Client: The target is the clathrin/coatomer adaptor adaptin-like N-terminal domain-containing protein from Streblomastix strix, possibly just one domain of it: MSTYGGIEKLYSLFKRTDINKEIKDRAAICIGRLFRAKELPHSMRTEIISYLKTLINDSENFIKTNSRIILRNLAQNSVNKTDIEKGGFKIPQ

The starting design is an 86-residue minibinder: DSEEPPPEAAREELVEFARDIKKLIEEIEKEYGDKLSDETKKLIASFKEYVEDLEKNKDSLTKRSIINFLDFVIQIFDILIDEIDD

Structure prediction before any mutation:
């Protein structure tokens, strides 16, 4: 329960228009790590997944590697997987 | 680049997130402590101290401070997931 409250605040941070890319990337990654293979809440699922997809070829190795691992873990859940695989998307190795 | 202070609302959201993550990690440590290595337990203790310092120094936070904290959270959960999934 307390974790869910923190996730909403982390999502609020992610959504801000006055933070830089480094913070936004890491907020999305934190959300992904906290859910692991669990279904992302409907309110954020498509947005977080879409954003993580933009990070899979990031020039920063830390961002690239984490976003790929997170998407693989999220894809273990069928609801998340459906969202991830829209348009034939495949997670790079 | 990161010396520019973040908005006050962003600092508040980070501190509240940090409190909630500290509590979650304490619950994980209580439930799964037998699976956690001594090195991981030391890292958790360092994380808890980091959160306390972050709360005390909220007005001094920079964008770099927020980035460093979020990196620490990512590291901790990567390690916890690996050890608990065994």
């Amino acid at each position: 329960m307390s974790t869910y409250g923190g996730i909403e605040k982390l999502y609020s941070l992610f959504k801000r228009t006055d933070i830089n890319k480094e913070i936004k990337d890491r907020a999305a990654i934190c959300i992904g790590r906290l859910f692991r293979a669990k279904e992302l809440p409907h309110s954020m699922r498509t947005e977080i997944i879409s954003y993580l997809k933009t990070l899979i070829n990031d020039s920063e190795n830390f961002i690239k590697t984490n976003s790929r691992i997170i998407l693989r873990n999220l894809a273990q859940n069928s609801v998340n997987k459906t969202d991830i695989e829209k348009g034939g998307f495949k997670i790079p190795q | 680049d990161s010396e520019e202070p973040p908005p006050e609302a962003a600092r508040e959201e980070l501190v509240e997130f940090a409190r909630d993550i500290k509590k979650l990690i304490e619950e994980i440590e209580k439930e799964y402590g037998d699976k956690l290595s001594d090195e991981t337990k030391k890292l958790i203790a360092s994380f808890k101290e980091y959160v306390e310092d972050l709360e005390k120094n909220k007005d001094s936070l920079t964008k770099r401070s927020i980035i460093n904290f979020l990196d620490f959270v990512i590291q901790i959960f990567d390690i916890l997931i690996d050890e608990i999934d065994d």

What is the site like?

Consultant: It is mostly helical. The target offers nonpolar side chains at L10, L13, I23, I29, C30, L34 and F62, along with charged ones such as K9, E22, R26, R33 and R36. None of these binders has been made or tested, so every structure and binding effect is a prediction.

Client: The first variant combines F17->E and D20->H in the binder's helix 1 with I67->Y in helix 3. How does it fare?

Consultant: It is a predicted loss. Neither it nor the starting design settles into a reliable position on the target, so contacts cannot explain the result.

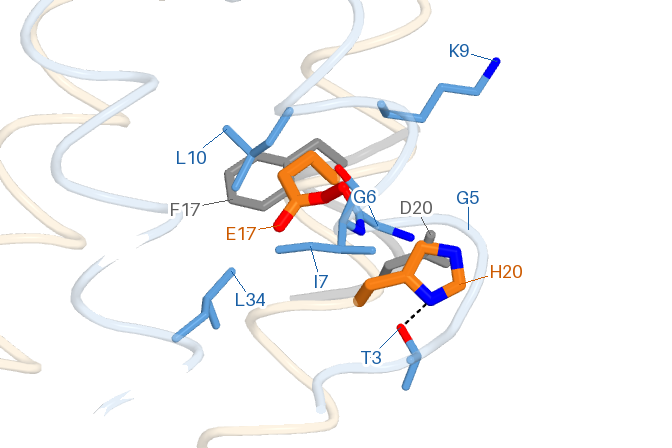
F17->E and D20->H near target G6, K9, L10 and L34, with old side chains gray, new ones orange and target residues blue. Here and below, any dashes link polar atoms that lie close in one sampled model; the text goes by what most predictions agree on, which may be fewer bonds.

Client: What about L36->F and K58->I in the loops, with K63->L in helix 3?

Consultant: The prediction is essentially unchanged. Two lysines give way to nonpolar side chains, but the binder's placement stays uncertain.

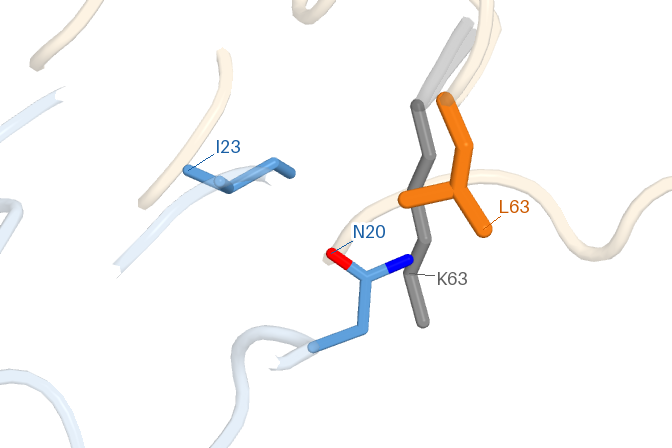
K63->L beside target N20 and I23.

Client: And I74->A alone, in helix 3?

Consultant: That gives a predicted loss. Alanine removes most of a branched side chain and may leave too little nonpolar surface, though there is no dependable pose to check this against.

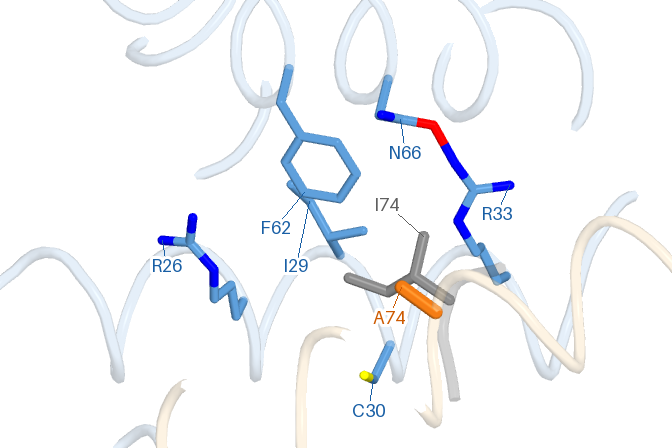
I74->A near target I29, C30 and F62.

Client: How about I21->K in helix 1, with L70->Y and D71->F in helix 3?

Consultant: A predicted loss, so the starting design stays. Adding a lysine and two aromatic rings yields no clear binding mode, and no single change can be blamed.

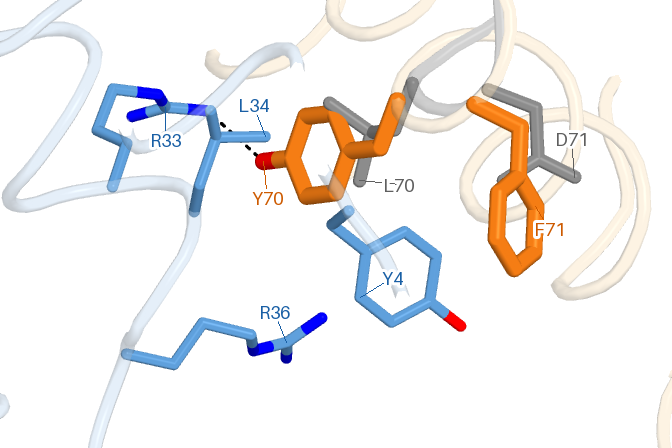
L70->Y and D71->F near target Y4, R33, L34 and R36, with the old binder laid onto the new pose.

Client: What comes of P7->Q in the opening loop, E16->Q in helix 1 and I67->Y in helix 3?

Consultant: This is also a predicted loss, with the placement still unresolved. Both variants carrying I67->Y fall behind, but neither separates it from its companions.

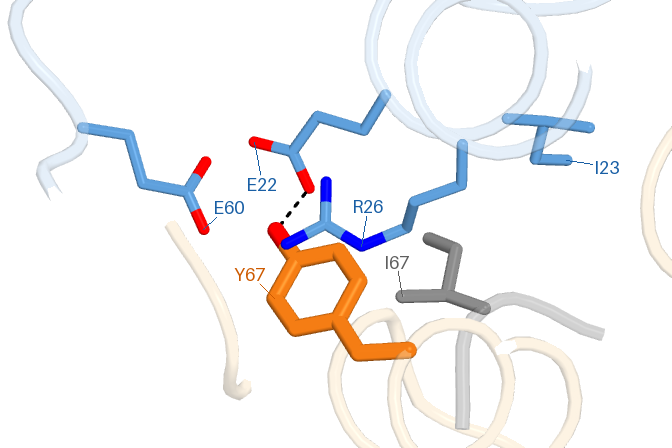
I67->Y near target E22, I23 and R26.

Client: What does E13->L do in helix 1?

Consultant: It brings a large predicted gain and becomes the best design so far. The binder now takes a well-defined position, with its new leucine against target K9, S12 and L13. Leucine probably suits the nonpolar surface formed by target L13 and the hydrocarbon stem of K9, where burying a charged glutamate would be costly. As the only change, it earns the credit.

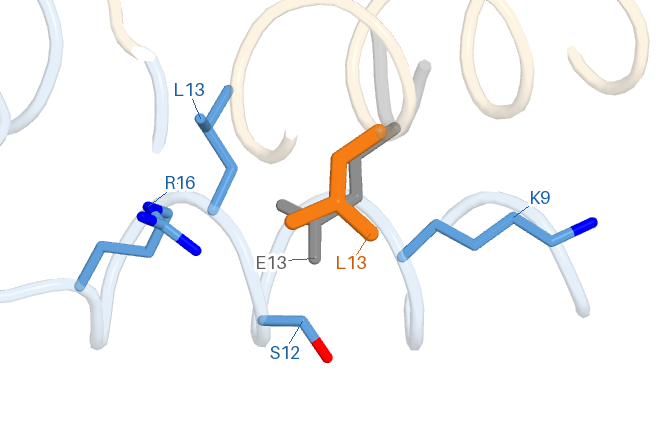
E13->L among target K9, S12, L13 and R16.

Client: On that design, what about L13->Y, with D71->W and F77->I in helix 3?

Consultant: The result is a large predicted loss, and the defined pose disappears. Besides replacing that leucine, the variant removes the acid that forms a salt bridge with target R26 and the ring that rests on target L34. Any of these could matter.

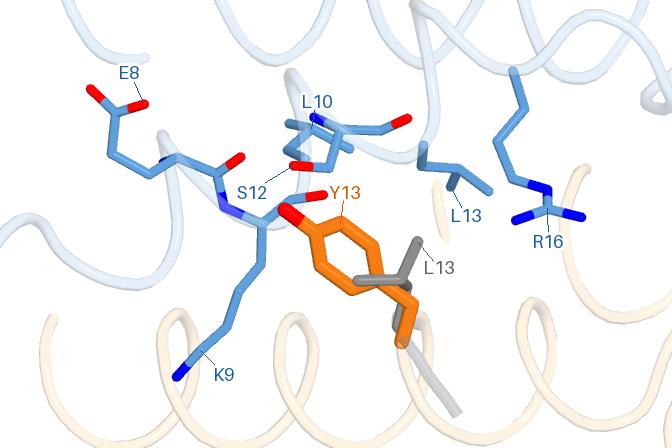
L13->Y near target K9, S12 and L13, with the variant laid onto the earlier design's pose.

Client: And P7->N, E16->D and L70->M?

Consultant: Again a large predicted loss, with no reliable placement. In the best design so far, binder P7 meets target D18, binder E16 lies against target K9, and binder L70 sits on target R26 and C30. A shorter acid or a more flexible methionine might fit less well, but the effects are not separated.

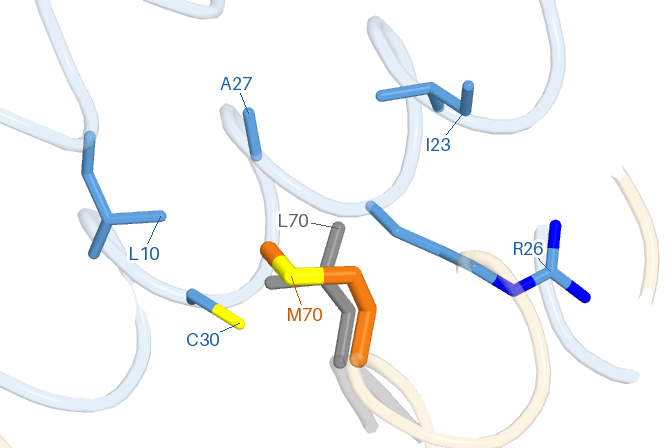
L70->M near target L10, R26 and C30.

Client: What happens with V73->F in helix 3?

Consultant: Predicted binding stays about level, so valine remains. The ring keeps valine's contact with target C30 and also reaches L34, while binder I21 loses its contact with that same leucine. This looks like a trade, and new contacts from binder D20 to target K9 and binder F77 to target R33 bring no net benefit.

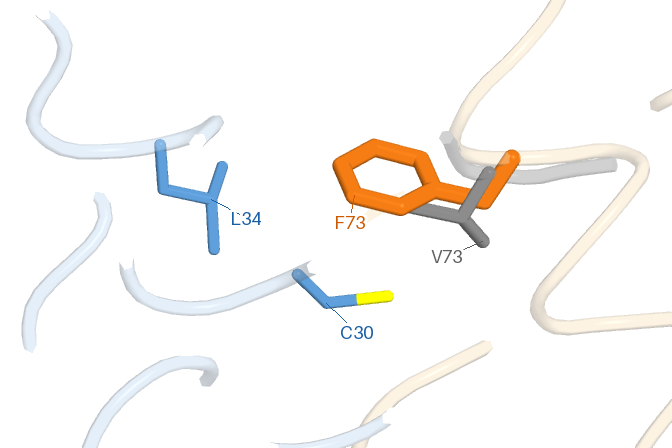
V73->F beside target C30 and L34.

Client: How do A10->G and L13->I in helix 1 work out with I74->V?

Consultant: They produce a large predicted loss, and the pose becomes uncertain. Binder A10 only grazes the target, whereas I74 lies against target I29, C30 and F62. Glycine can destabilize a helix, and isoleucine branches closer to the backbone than leucine, so helix 1 may fit poorly. The combination cannot confirm that.

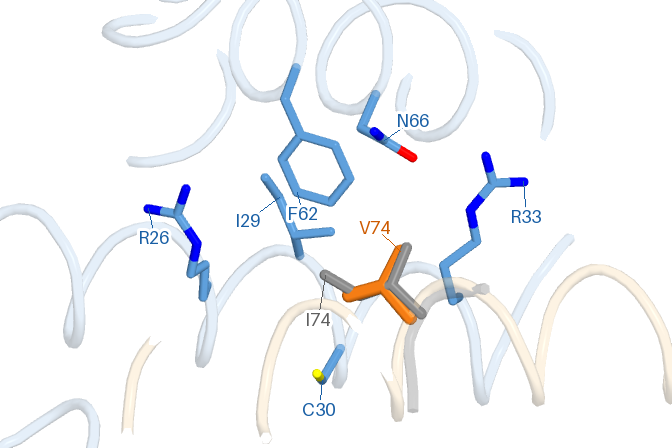
I74->V near target I29, C30 and F62.

Client: What about K63->R by itself?

Consultant: The prediction hardly moves, and the change is not kept. Lysine skims target N20 and I23, while arginine rests more fully on I23. The charge is the same, and the closer contact apparently adds little.

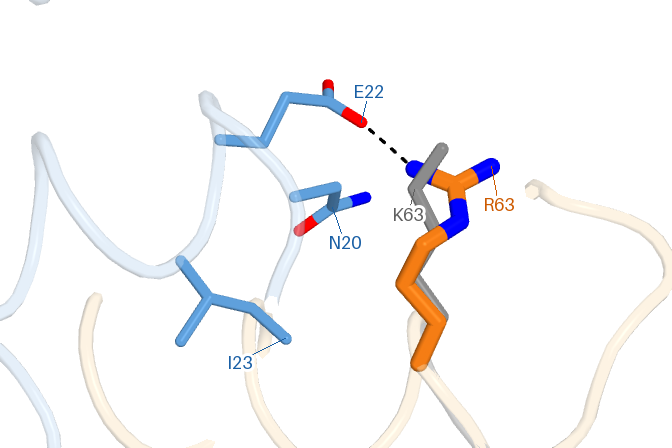
K63->R near target N20, E22 and I23.

Client: Suppose P6->Q in the opening loop joins I67->L and I81->D in helix 3?

Consultant: That is a large predicted gain, and all three enter the best design so far. Binder D81 keeps isoleucine's contact with target R36 and adds a salt bridge to it. Binder position 67 shifts from target E22 and R26 to E22 and I23. The new Q6 brushes target N20 and I23, where proline has no lasting contact, and binder F77 picks up target R33. Pairing an acid with arginine is an appealing explanation, but no variant isolates it.

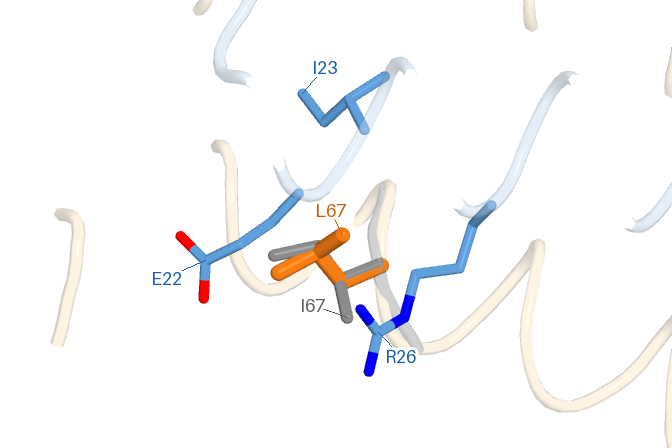
I67->L beside target E22, I23 and R26.

Client: And E52->D, in helix 2?

Consultant: It is neutral in the prediction and is left behind. Neither acid holds a contact with the target, which may be why length matters little here. Binder F77 loses its contact with target R33 at no evident cost.

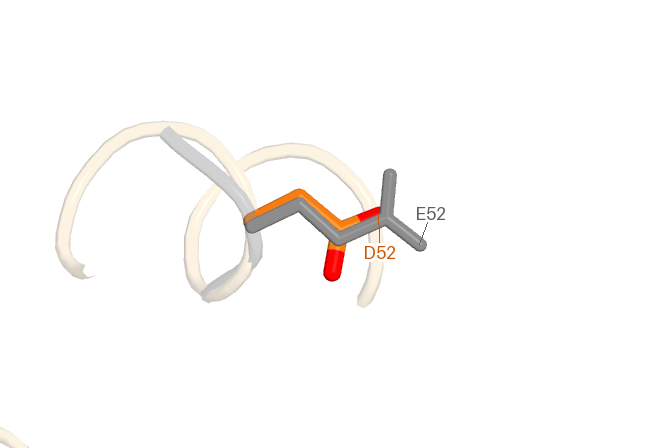
E52->D, with no target residue close enough to draw.

Client: What about K63->L, L70->F and I74->V, all in helix 3?

Consultant: There is no clear predicted gain or loss, so the best design so far stands. Binder F70 adds target L10 and L13 to leucine's contacts, and binder F77 gains a backbone hydrogen bond to target R33. However, binder position 63 loses the salt bridge it now makes with target E22, and the smaller V74 keeps target F62 while letting go of R26, I29 and C30. These effects may cancel.

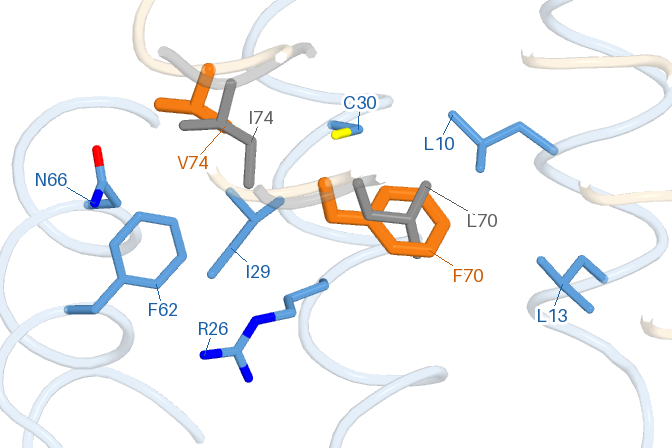
L70->F and I74->V near target L10, L13, C30 and F62.

Client: How does L13->F fare with I21->Q and D71->N?

Consultant: A large predicted loss follows, and the binder can no longer be placed with confidence. Position 13 gets a bulkier side chain, a polar glutamine replaces the isoleucine on target L34, and neutral asparagine cannot form the salt bridge with target R26. Each is a plausible cost.

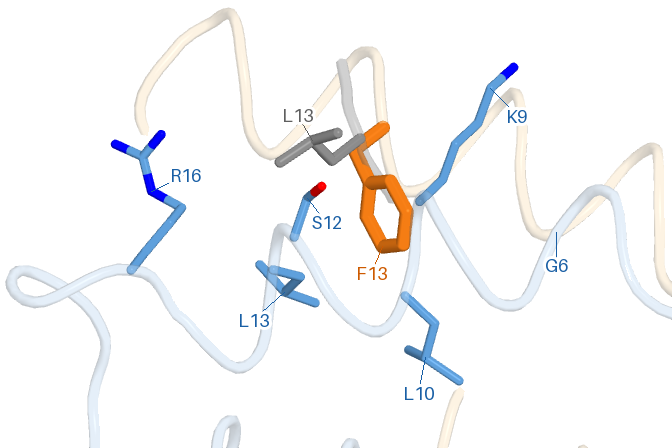
L13->F near target K9, S12, L13 and R16.

Client: And L13->F with D20->H and F77->L?

Consultant: This too is a large predicted loss, though there is a pose to read. Binder F13 touches target L13 and R16 but leaves K9 and S12. Binder H20 merely rests against target K9, whereas aspartate forms a salt bridge with it and a hydrogen bond to the backbone of target G6. Binder L77 keeps the old contacts and adds target C30. Meanwhile binder F17 moves from target G6 and L34 to K9 and L13, suggesting that helix 1 sits differently.

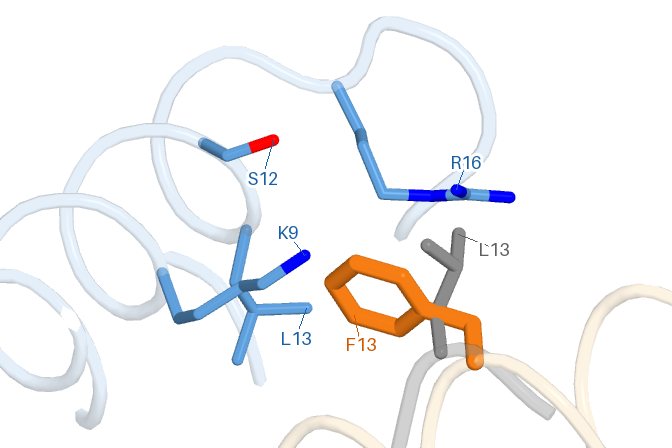
L13->F near target K9, S12, L13 and R16, with the old binder laid onto the new pose.

Client: What about L24->E in helix 1, with K58->I and I74->V?

Consultant: The variant shows a predicted gain and becomes the best design so far. Binder L24 touches target M1, whereas glutamate lies against target Y4 and forms a hydrogen bond with it, a natural pairing for a carboxylate and a tyrosine. Binder position 58 has no lasting contact either way, and V74 retains only target C30. Binder F77 exchanges packing against target R33 for a backbone hydrogen bond. The Y4 bond may contribute, but the gain belongs to the group.

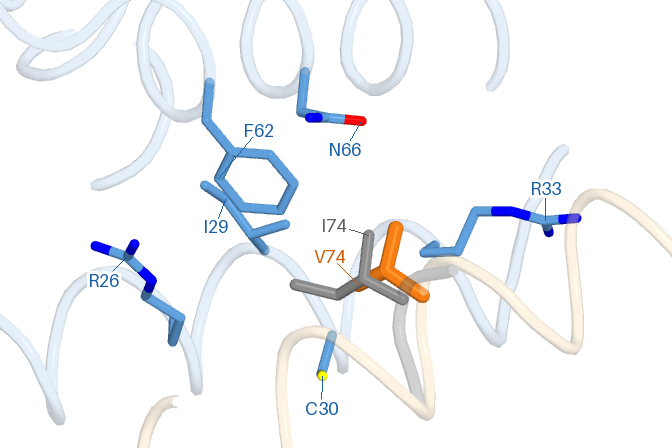
I74->V near target C30, R33 and F62.

Client: What follows from E49->K in helix 2, with K63->L and L80->M in helix 3?

Consultant: Predicted binding is much the same, and none is carried forward. Binder positions 49 and 80 do not engage the target. Binder L63 keeps target N20 and I23 but gives up the E22 salt bridge, while binder D71 gains packing against target R26. The E22 bridge therefore seems dispensable.

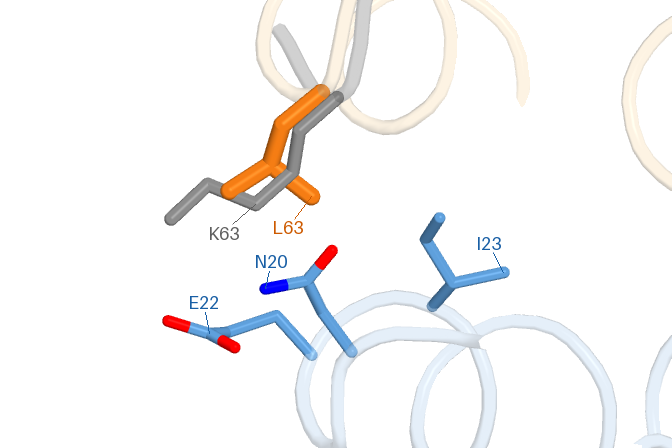
K63->L beside target N20, E22 and I23.

Client: And Y50->T in helix 2?

Consultant: It makes no appreciable difference to the prediction, so tyrosine stays. Neither side chain has a steady partner on the target.

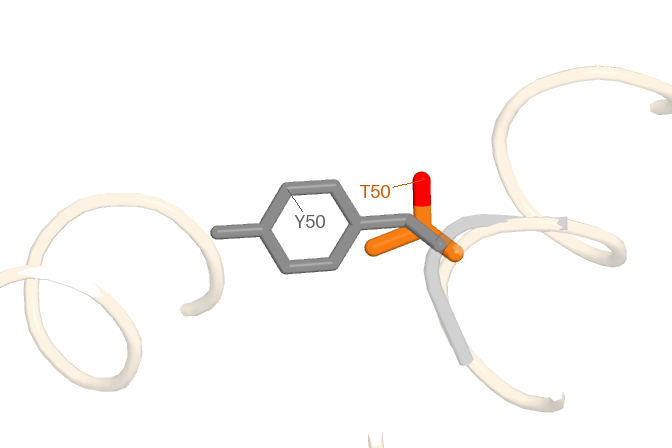
Y50->T, with no target residue near enough to show.

Client: Which design comes out best overall?

Consultant: The one carrying P6->Q, E13->L, L24->E, K58->I, I67->L, I74->V and I81->D. It has a confidently modelled interface and a large predicted gain over the start.

Its sequence is: DSEEPQPEAARELLVEFARDIKKEIEEIEKEYGDKLSDETKKLIASFKEYVEDLEKNIDSLTKRSILNFLDFVVQIFDILDDEIDD

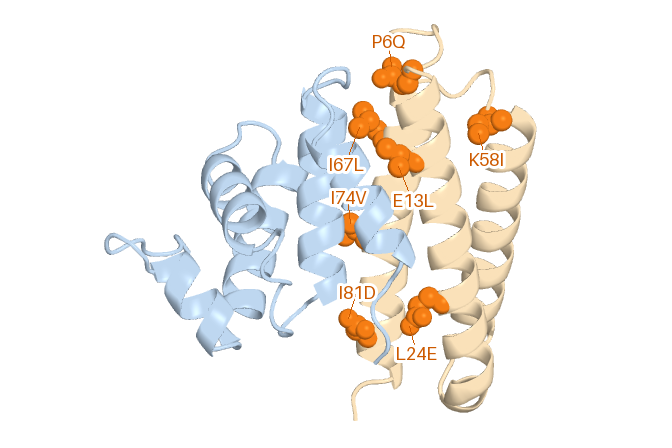
The whole final complex, with the target pale blue, the binder pale orange and side chains that differ from the start as orange spheres.

Client: So what does this target want from a binder?

Consultant: The predictions favor a nonpolar face across helices 1 and 3, accompanied by acids. The clearest preference is leucine at binder position 13, against target K9, S12 and L13. Binder F17, I21 and F77 cover target L34, binder L70, V73 and V74 gather on target C30, and binder I66 and L67 meet target I23.

For the target's positive charges, the favored design pairs its E16 with K9, D71 with R26, D78 and D81 with R33, and D81 and D85 with R36. Binder D20, E24 and Q6 add hydrogen bonds to the target's G6 backbone, Y4 and N20, respectively. These roles come from the modelled structure, and their individual worth is not established.

The predictions disfavor glutamate at binder position 13 and, in the starting design, alanine at 74. Variants with an aromatic residue or isoleucine at 13 also lose, as do those replacing binder D20, I21, D71 or F77, although always alongside other changes. Extra bulk at 73 and the changes tried in helix 2 offer no predicted benefit.